Interviewer: The target is the flagellar protein FliS from Bacillaceae: MKMQLTNTEVGMLLIHMGIMRKEIKKALKRNYSLSEAKRQLACYDSIIDLLGRVVDDTKKLCDIDFSDEQKEMLASFIYSYTTIIKQEAGREKIDASDILQAFENIAARLEGGRHAYAETI

The starting minibinder is: MKSIKDFLEFLLEFYEKRLENPFSRQIRRAGDEEVLKIILDYLDPKARRIIEKFLSGLSPEEKKYYISAIRVTFGRPE

Backbone model:
Amino acid sequence: MKMQLTNTEVGMLLIHMGIMRKEIKKALKRNYSLSEAKRQLACYDSIIDLLGRVVDDTKKLCDIDFSDEQKEMLASFIYSYTTIIKQEAGREKIDASDILQAFENIAARLEGGRHAYAETI
Amino acid sequence: MKSIKDFLEFLLEFYEKRLENPFSRQIRRAGDEEVLKIILDYLDPKARRIIEKFLSGLSPEEKKYYISAIRVTFGRPE
């Protein structure tokens, strides 16, 4: 599936997925066989690789082509992460609107695909 | 297809314990320049290389944006 993300959205996702990789690896190893955990972690890592290849500090928009497995992994990560951030920001009365907006825009594009124009232009 | 529930419940457990996480403690105490160093030292080697290259291309204002996000998600006390 081909989509466009802003350089900022890609950077935000790249950093957060990179930091969380150690915990994702632990979760996969607890819930799956060794071979399946390695396969799922390889999918997670392939997203990091793809984001790293497409991010370009001279461009505002990045063209990205996610496989179906990458989309499923990314959607699961974003759902978990935004759920947690909403809970923590509400409890501490912290303004997390920039982070939440970035992740929710990515999630909307994964589900809807083509309607990035409709929301902000 | 993998169950979203198995994955999400583990991440929620991790975040509930983040106050005891040495990484989160380091981020809470760090100045802006130190936050990025702490992140790079924490990352696995492959992710570190990718993210270090990305960060090196950012303006000071762009770096501040990402540092602020990291503090919200990883460094805030409950």
């Amino acid at each position: 599936m081909k989509m466009q993300l802003t350089n900022t959205e890609v950077g935000m996702l790249l950093i957060h997925m990179g930091i969380m990789r150690k915990e994702i690896k632990k979760a996969l190893k607890r819930n799956y066989s060794l071979s399946e955990a390695k396969r799922q972690l390889a999918c997670y890592d392939s997203i990091i690789d793809l984001l790293g290849r497409v991010v370009d500090d001279t461009k505002k928009l990045c063209d990205i082509d996610f496989s179906d497995e990458q989309k499923e992994m990314l959607a699961s990560f974003i759902y978990s992460y935004t759920t947690i951030i909403k809970q923590e920001a509400g409890r501490e009365k912290i303004d997390a609107s920039d982070i939440l907006q970035a992740f929710e825009n990515i999630a909307a594009r994964l589900e809807g695909g083509r309607h990035a124009y409709a929301e902000t232009i | 297809m993998k169950s979203i529930k198995d994955f999400l419940e583990f991440l929620l457990e991790f975040y509930e314990k983040r106050l005891e996480n040495p990484f989160s403690r380091q981020i809470r105490r760090a100045g802006d320049e130190e936050v990025l160093k702490i992140i790079l030292d924490y990352l696995d080697p492959k992710a570190r290389r990718i993210i270090e290259k990305f960060l090196s291309g950012l303006s000071p204002e762009e770096k501040k944006y990402y540092i602020s996000a990291i503090r919200v998600t990883f460094g805030r006390p409950e």

Designer: All structures and outcomes here are model predictions, untested by experiment.

Interviewer: The binder's loop residue Glu78 makes a backbone hydrogen bond with target Glu92. How does binding shift, if at all, with Glu78→Asn?

Designer: No shift is predicted. Asn78 has no stable contact, so that bond seems dispensable. The starting design remains the current lead.

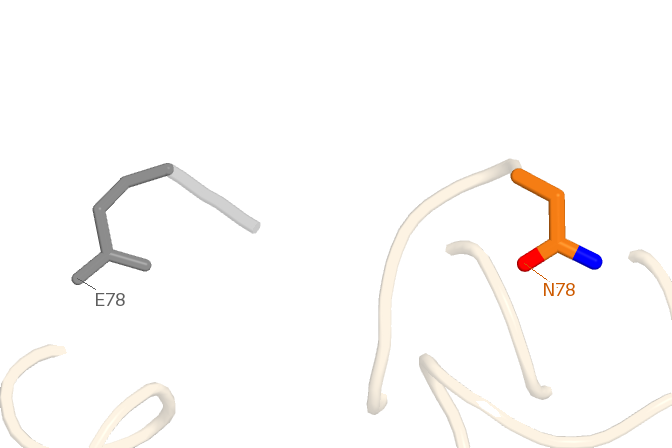
Glu78→Asn, with the old side chain gray and the new one orange; target residues, blue in close-ups, are too distant to appear here. Dashes in these pictures mark polar contacts in a single prediction; the description keeps to bonds found in a majority of the models.

Interviewer: Leu8, in the binder's first helix, rests against target Ser80. Is Leu8→Ile an upgrade?

Designer: It's a predicted sideways move. Ile8 touches target Tyr79 as well as Ser80, but the similar hydrophobic side chain apparently does much the same job.

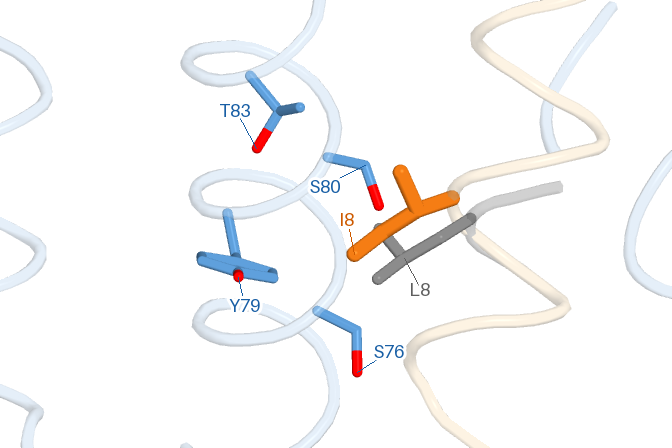
Leu8→Ile beside target Tyr79 and Ser80.

Interviewer: Phe14 touches target Met20 and Glu23, Phe74 touches His16, Ile19, Met20 and Tyr81, and Arg76 touches Ile94. After Phe14→His, Phe74→Val and Arg76→Phe, is binding more or less avid?

Designer: Neither, by prediction. His14 meets target Glu23 and Lys26, Val74 keeps only Ile19, and Phe76 covers Glu88 and Ile94. Gains and losses may cancel.

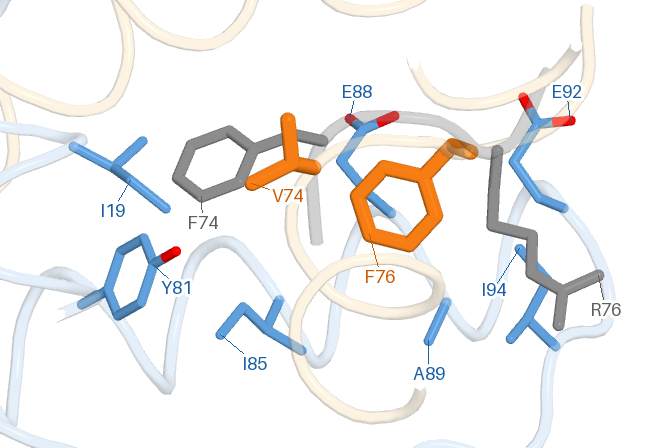
Phe74→Val and Arg76→Phe near target Ile19, Glu88 and Ile94.

Interviewer: Lys46, in the fourth helix, forms a salt bridge with target Asp49. Does Lys46→Phe reduce affinity?

Designer: No, predicted affinity holds steady. Phe46 lies against target Asp45 and Ile48, and that packing may make up for the lost charge pair.

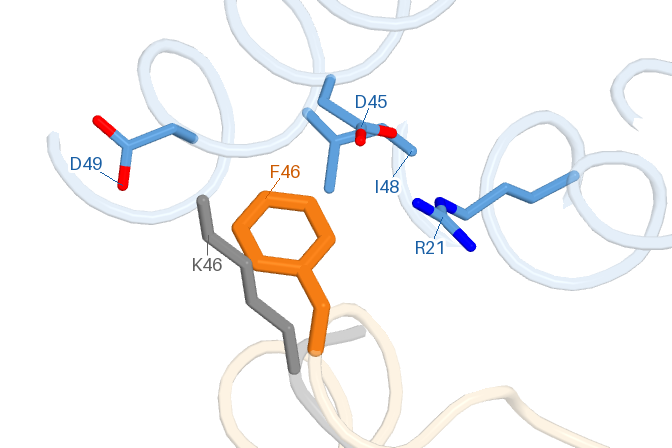
Lys46→Phe near target Asp45, Ile48 and Asp49.

Interviewer: Asp6 grazes target Asn31, Phe10 contacts Lys26, Ala27 and Arg30, and Asp44 touches Lys22 and salt-bridges Arg21. Do Asp6→Trp, Phe10→His and Asp44→Gln make a better binder?

Designer: They make a poorer one, the predictions say. Trp6 reaches target Asn31 and Tyr32, and His10 hydrogen-bonds to Arg30, but neutral Gln44 only brushes Arg21. Losing the salt bridge or Phe10's packing could be responsible.

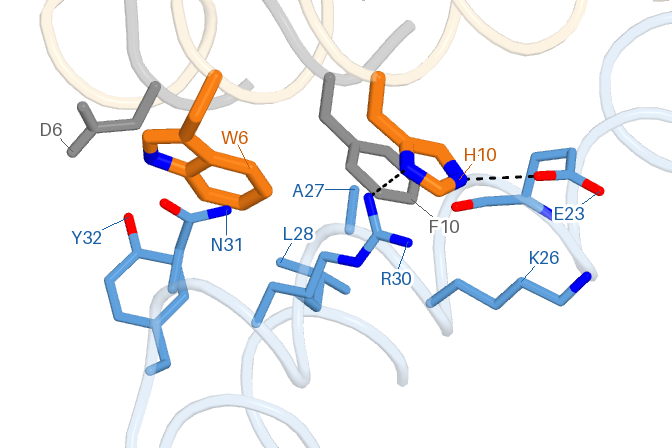
Phe10→His and Asp6→Trp near target Arg30, Asn31 and Tyr32.

Interviewer: Phe7 contacts target Ile24 and Ser76. Tyr15 touches Met20 and Ile84 and hydrogen-bonds to Tyr81. Tyr66 covers Gly11, Met12 and Ile15 and bonds to Thr8's backbone. Is binding tighter or looser with Phe7→Leu, Tyr15→Arg and Tyr66→Glu?

Designer: Far looser, as modelled. Leu7 hardly reaches the target, Arg15 shifts toward its Gln87 and Glu88, and Glu66 keeps only Ile15. Removing three aromatic rings probably strips too much hydrophobic packing, though their shares can't be separated.

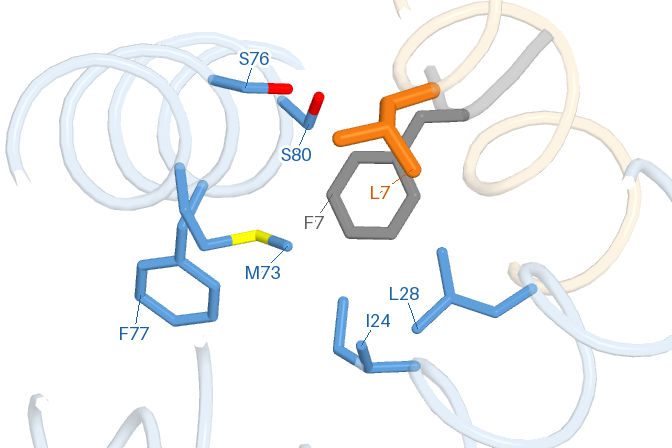
Phe7→Leu near target Ile24, Met73 and Ser76.

Interviewer: Arg18 salt-bridges target Glu88 and Glu92, while Leu8 sits on Ser80 and Phe14 on Met20 and Glu23. How does binding shift with Leu8→Val, Phe14→Arg and Arg18→Asn?

Designer: Downward, in the prediction. Val8 touches target Tyr79 and Ser80. Arg14 pairs with Glu23 but sits near the like-charged Lys26, and Asn18 has no lasting contact. Repulsion and lost salt bridges are both plausible causes.

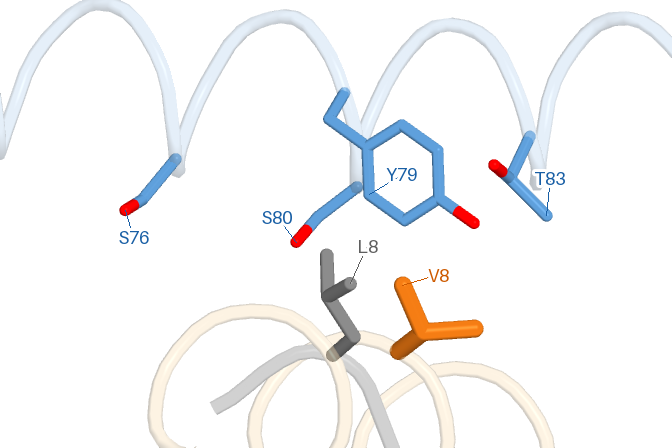
Leu8→Val beside target Tyr79 and Ser80.

Interviewer: Ile50 rests on target Leu14, Phe7 on Ile24 and Ser76, and Phe14 on Met20 and Glu23. Are Phe7→Ile, Phe14→Tyr and Ile50→Tyr an upgrade?

Designer: They're a computed sideways move. Ile7 relocates toward target Ala27, Leu28, Asn31 and Tyr32, and Tyr14 loses steady contact. Tyr50 keeps Leu14, adds Gly52 and hydrogen-bonds to Asp49, perhaps compensating.

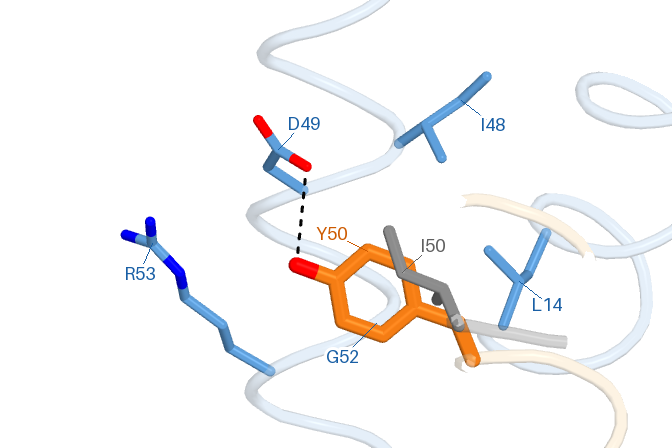
Ile50→Tyr near target Leu14, Asp49 and Gly52.

Interviewer: Ile51 lies against target Leu14 and Ile15, Phe14 against Met20 and Glu23, and Arg76 against Ile94. After Phe14→Trp, Ile51→Ser and Arg76→Phe, is binding more or less avid?

Designer: Less avid, the predictions suggest. Trp14 keeps its partners and hydrogen-bonds to target Glu23, and Phe76 touches Glu92. Small, polar Ser51 scarcely reaches Leu14 or Ile15, and other binder residues lose hold of them too, so that hydrophobic patch is my main suspect.

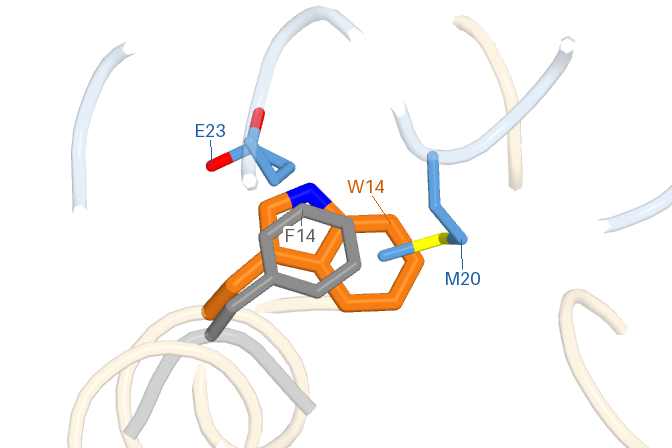
Phe14→Trp beside target Met20 and Glu23.

Interviewer: Ala69, in the fifth helix, nestles against target Met12 and Ile99. Does Ala69→Ser reduce affinity?

Designer: No, predicted affinity increases. Ser69 keeps both contacts and hydrogen-bonds to target His16. The hydroxyl probably supplies a polar partner without crowding the site. This design becomes the current lead.

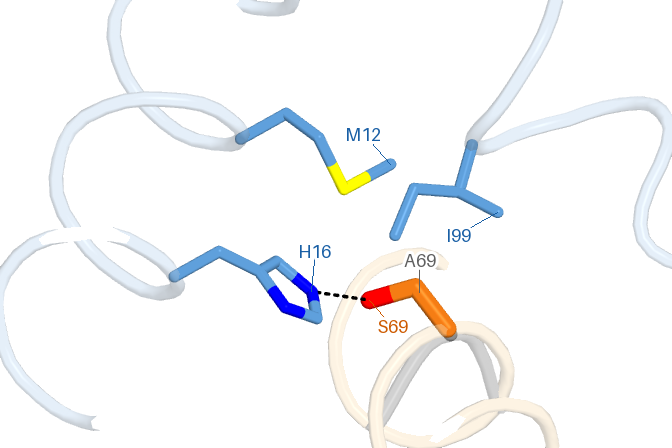
Ala69→Ser among target Met12, His16 and Ile99.

Interviewer: In this lead, Leu11 touches target Ser80, Tyr81 and Ile84, Asp44 pairs with Arg21, and Phe54 covers Gly11, Ile15 and Val55. Do Leu11→Trp, Asp44→Gln and Phe54→Ile make a better binder?

Designer: They make a far poorer one by prediction, and its placement is too uncertain to read contacts from. Tryptophan may be too bulky at 11, but the lost charge or ring could also matter.

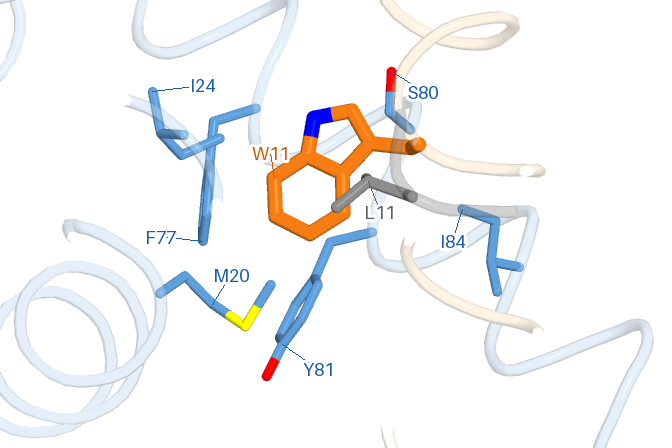
Leu11→Trp near target Ser80, Tyr81 and Ile84.

Interviewer: Leu8 now touches target Ser80 and Thr83, and Tyr42 touches Ile19 and Lys22. Arg76 contacts Ile94 and salt-bridges Glu88 and Glu92. Tighter or looser with Leu8→Phe, Tyr42→Phe and Arg76→Thr?

Designer: Neither; computed affinity matches the current lead. Phe8 extends to target Ile84 and Gln87, Phe42 keeps tyrosine's partners, and Thr76 merely touches Glu92. Tyr42's hydroxyl and Arg76's charge look expendable here.

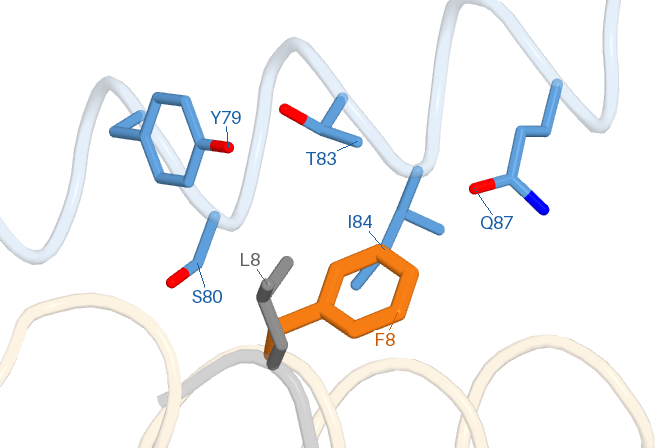
Leu8→Phe near target Thr83, Ile84 and Gln87.

Interviewer: Phe54 covers target Gly11, Ile15 and Val55, Phe74 touches Ile19 and Met20, and Arg76 pairs with Glu88 and Glu92. How does binding shift with Phe54→Tyr, Phe74→Ile and Arg76→Ala?

Designer: It isn't expected to shift. Tyr54 gives up target Ile15 but hydrogen-bonds to Asn7, Ile74 keeps Ile19, and Ala76 loses contact. Arg76's salt bridges again seem unnecessary, perhaps because water competes for exposed charges.

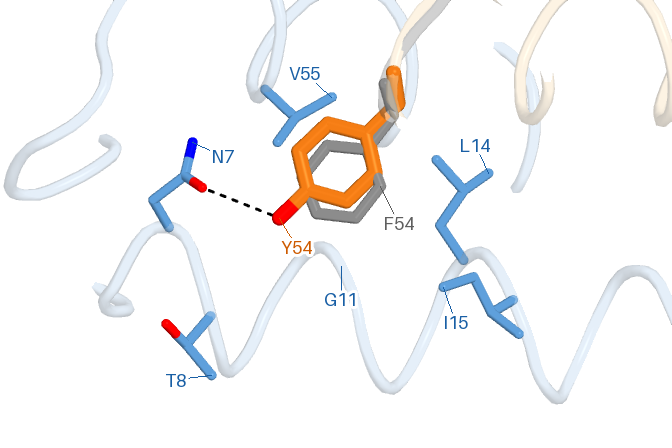
Phe54→Tyr near target Asn7, Gly11 and Val55.

Interviewer: Tyr15 rests on target Ile84 and Glu88, Glu62 has no regular partner, and Phe74 touches Ile19 and Met20. Are Tyr15→Lys, Glu62→Tyr and Phe74→Leu an upgrade?

Designer: They're a predicted downgrade. Lys15 salt-bridges target Glu88 but approaches the positive Arg91, Tyr62 stays unengaged, and Leu74 keeps Ile19. Other designs tolerate smaller residues at 74, so suspicion falls on position 15.

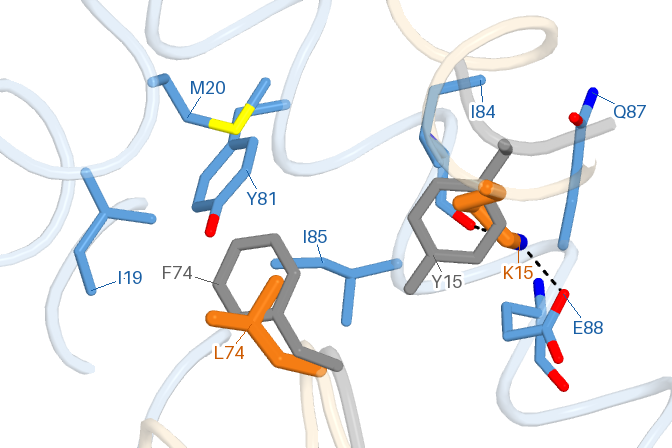
Tyr15→Lys and Phe74→Leu near target Ile19, Ile84 and Glu88.

Interviewer: Ser69 touches target Met12 and Ile99 and bonds to His16. After Ser69→Arg, is binding more or less avid?

Designer: Less avid, as modelled. Arg69 keeps the packing and salt-bridges target Asp98, while the binder's Thr73 takes over bonding to His16. The contacts alone don't explain the drop; arginine may be too large here.

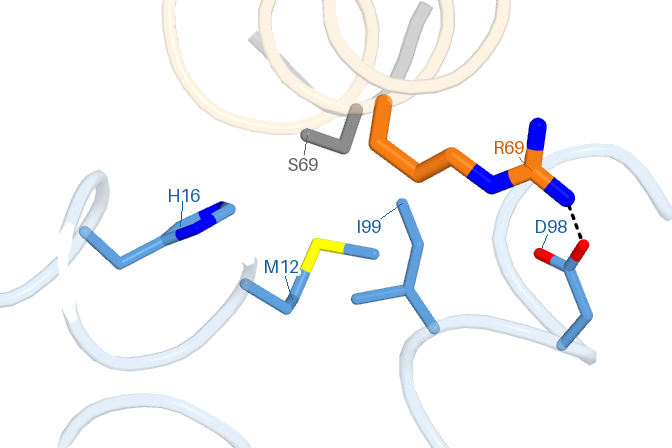
Ser69→Arg among target Met12, His16, Asp98 and Ile99.

Interviewer: Leu8 touches target Ser80 and Thr83, Ile39 in the third helix touches Ile19, and Ile50 touches Leu14. Do Leu8→Gly, Ile39→Leu and Ile50→Tyr reduce affinity?

Designer: No, predicted affinity rises, and this becomes the current lead, with Ser69 retained. Gly8 makes a backbone hydrogen bond with target Ser80, and Leu39 spans Ile15 and Ile19. Tyr50 hydrogen-bonds to Asp49 and lies along Gly52 and Arg53. Broader coverage may help, but no single mutation earns the credit, and Tyr50 brings no net gain in the earlier combination.

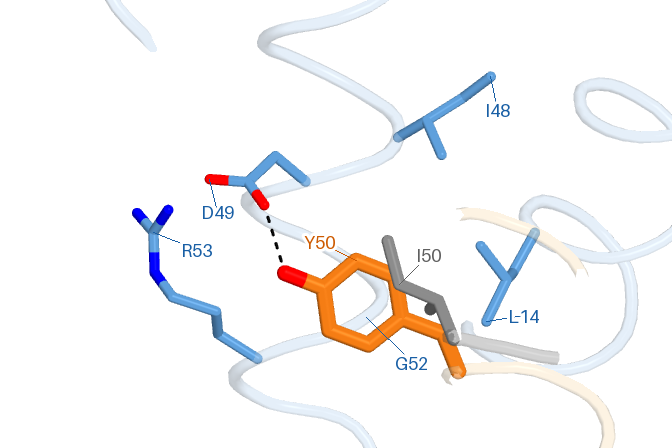
Ile50→Tyr near target Asp49, Gly52 and Arg53.

Interviewer: Gly8 bonds to target Ser80, Ser69 bonds to His16, and Thr73 touches Tyr81. Do Gly8→Leu, Ser69→Ala and Thr73→Val make a better binder?

Designer: It's predicted to be on par with the current lead, which stays. Leu8 keeps the backbone bond and adds packing, Ala69 loses target His16, and Val73 reaches Ile85 as well as Tyr81. Extra hydrophobic contact may offset the missing hydrogen bond.

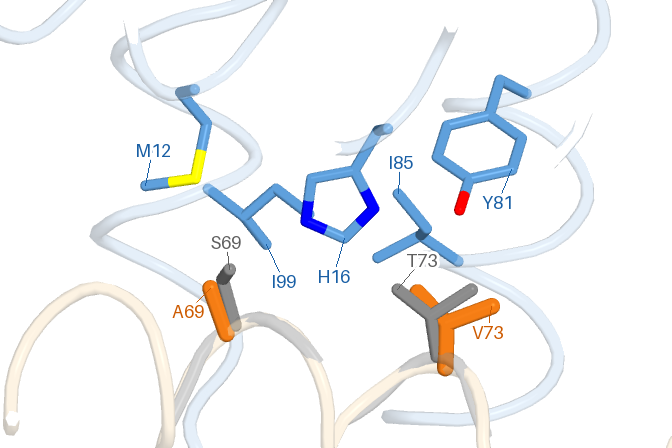
Ser69→Ala and Thr73→Val near target His16, Tyr81 and Ile85.

Interviewer: Phe23 touches target Ile19, Tyr50 engages Asp49, Gly52 and Arg53, and Tyr65 covers Thr8, Met12 and Asp98. Tighter or looser with Phe23→Lys, Tyr50→Gly and Tyr65→Phe?

Designer: Looser, by prediction. Phe65 keeps the same partners, but Lys23 disengages and Gly50 only skims the target. The two lost rings are the likelier cause, and glycine may also destabilize its helix.

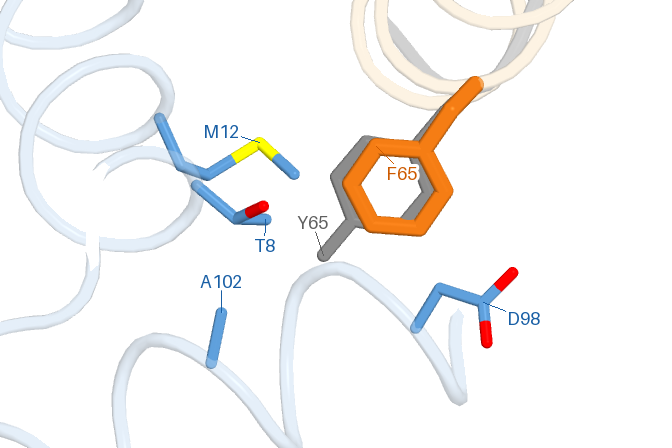
Tyr65→Phe near target Thr8, Met12 and Asp98.

Interviewer: Which design is best overall?

Designer: The one carrying Leu8→Gly, Ile39→Leu, Ile50→Tyr and Ala69→Ser. It is predicted to bind better than the start, with a confidently modelled interface. Its sequence is: MKSIKDFGEFLLEFYEKRLENPFSRQIRRAGDEEVLKILLDYLDPKARRYIEKFLSGLSPEEKKYYISSIRVTFGRPE

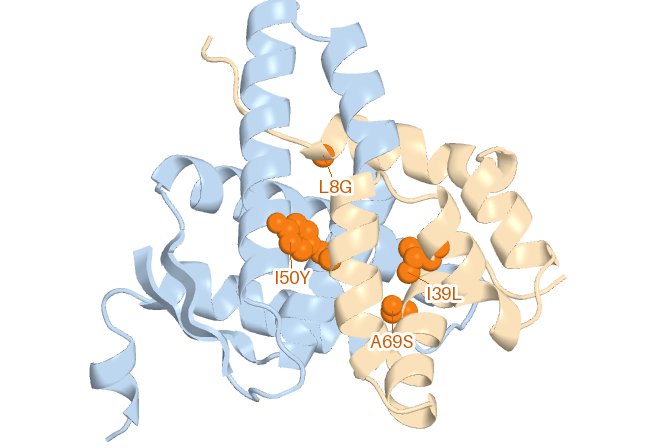
The final complex, with the target pale blue, the binder pale orange and the mutated side chains as orange spheres.

Interviewer: What does this target want from a binder?

Designer: The predictions favor hydrophobic coverage of its helices. The binder's Leu39, Ile51, Phe54 and Tyr66 cover the stretch from target Gly11 to Ile19. Across the interface, Phe7, Leu11 and Tyr15 meet the helix bearing target Phe77, Tyr81 and Ile84.

They also favor a few well-placed polar groups: a small serine at binder position 69 for target His16, tyrosine at 50 for Asp49, an acid at 44 for Arg21, and arginine at 18 for Glu88. Only the serine's benefit is isolated; the rest is inferred from combined mutations.

Binder positions 8, 46, 76 and 78 look permissive, and 74 accepts smaller hydrophobic residues. The predictions argue against arginine at 69 and, less certainly, positive charge at 14 or 15, tryptophan at 11, glutamine at 44, and trading the packing side chains at 50, 51 or 66 for tiny or charged ones.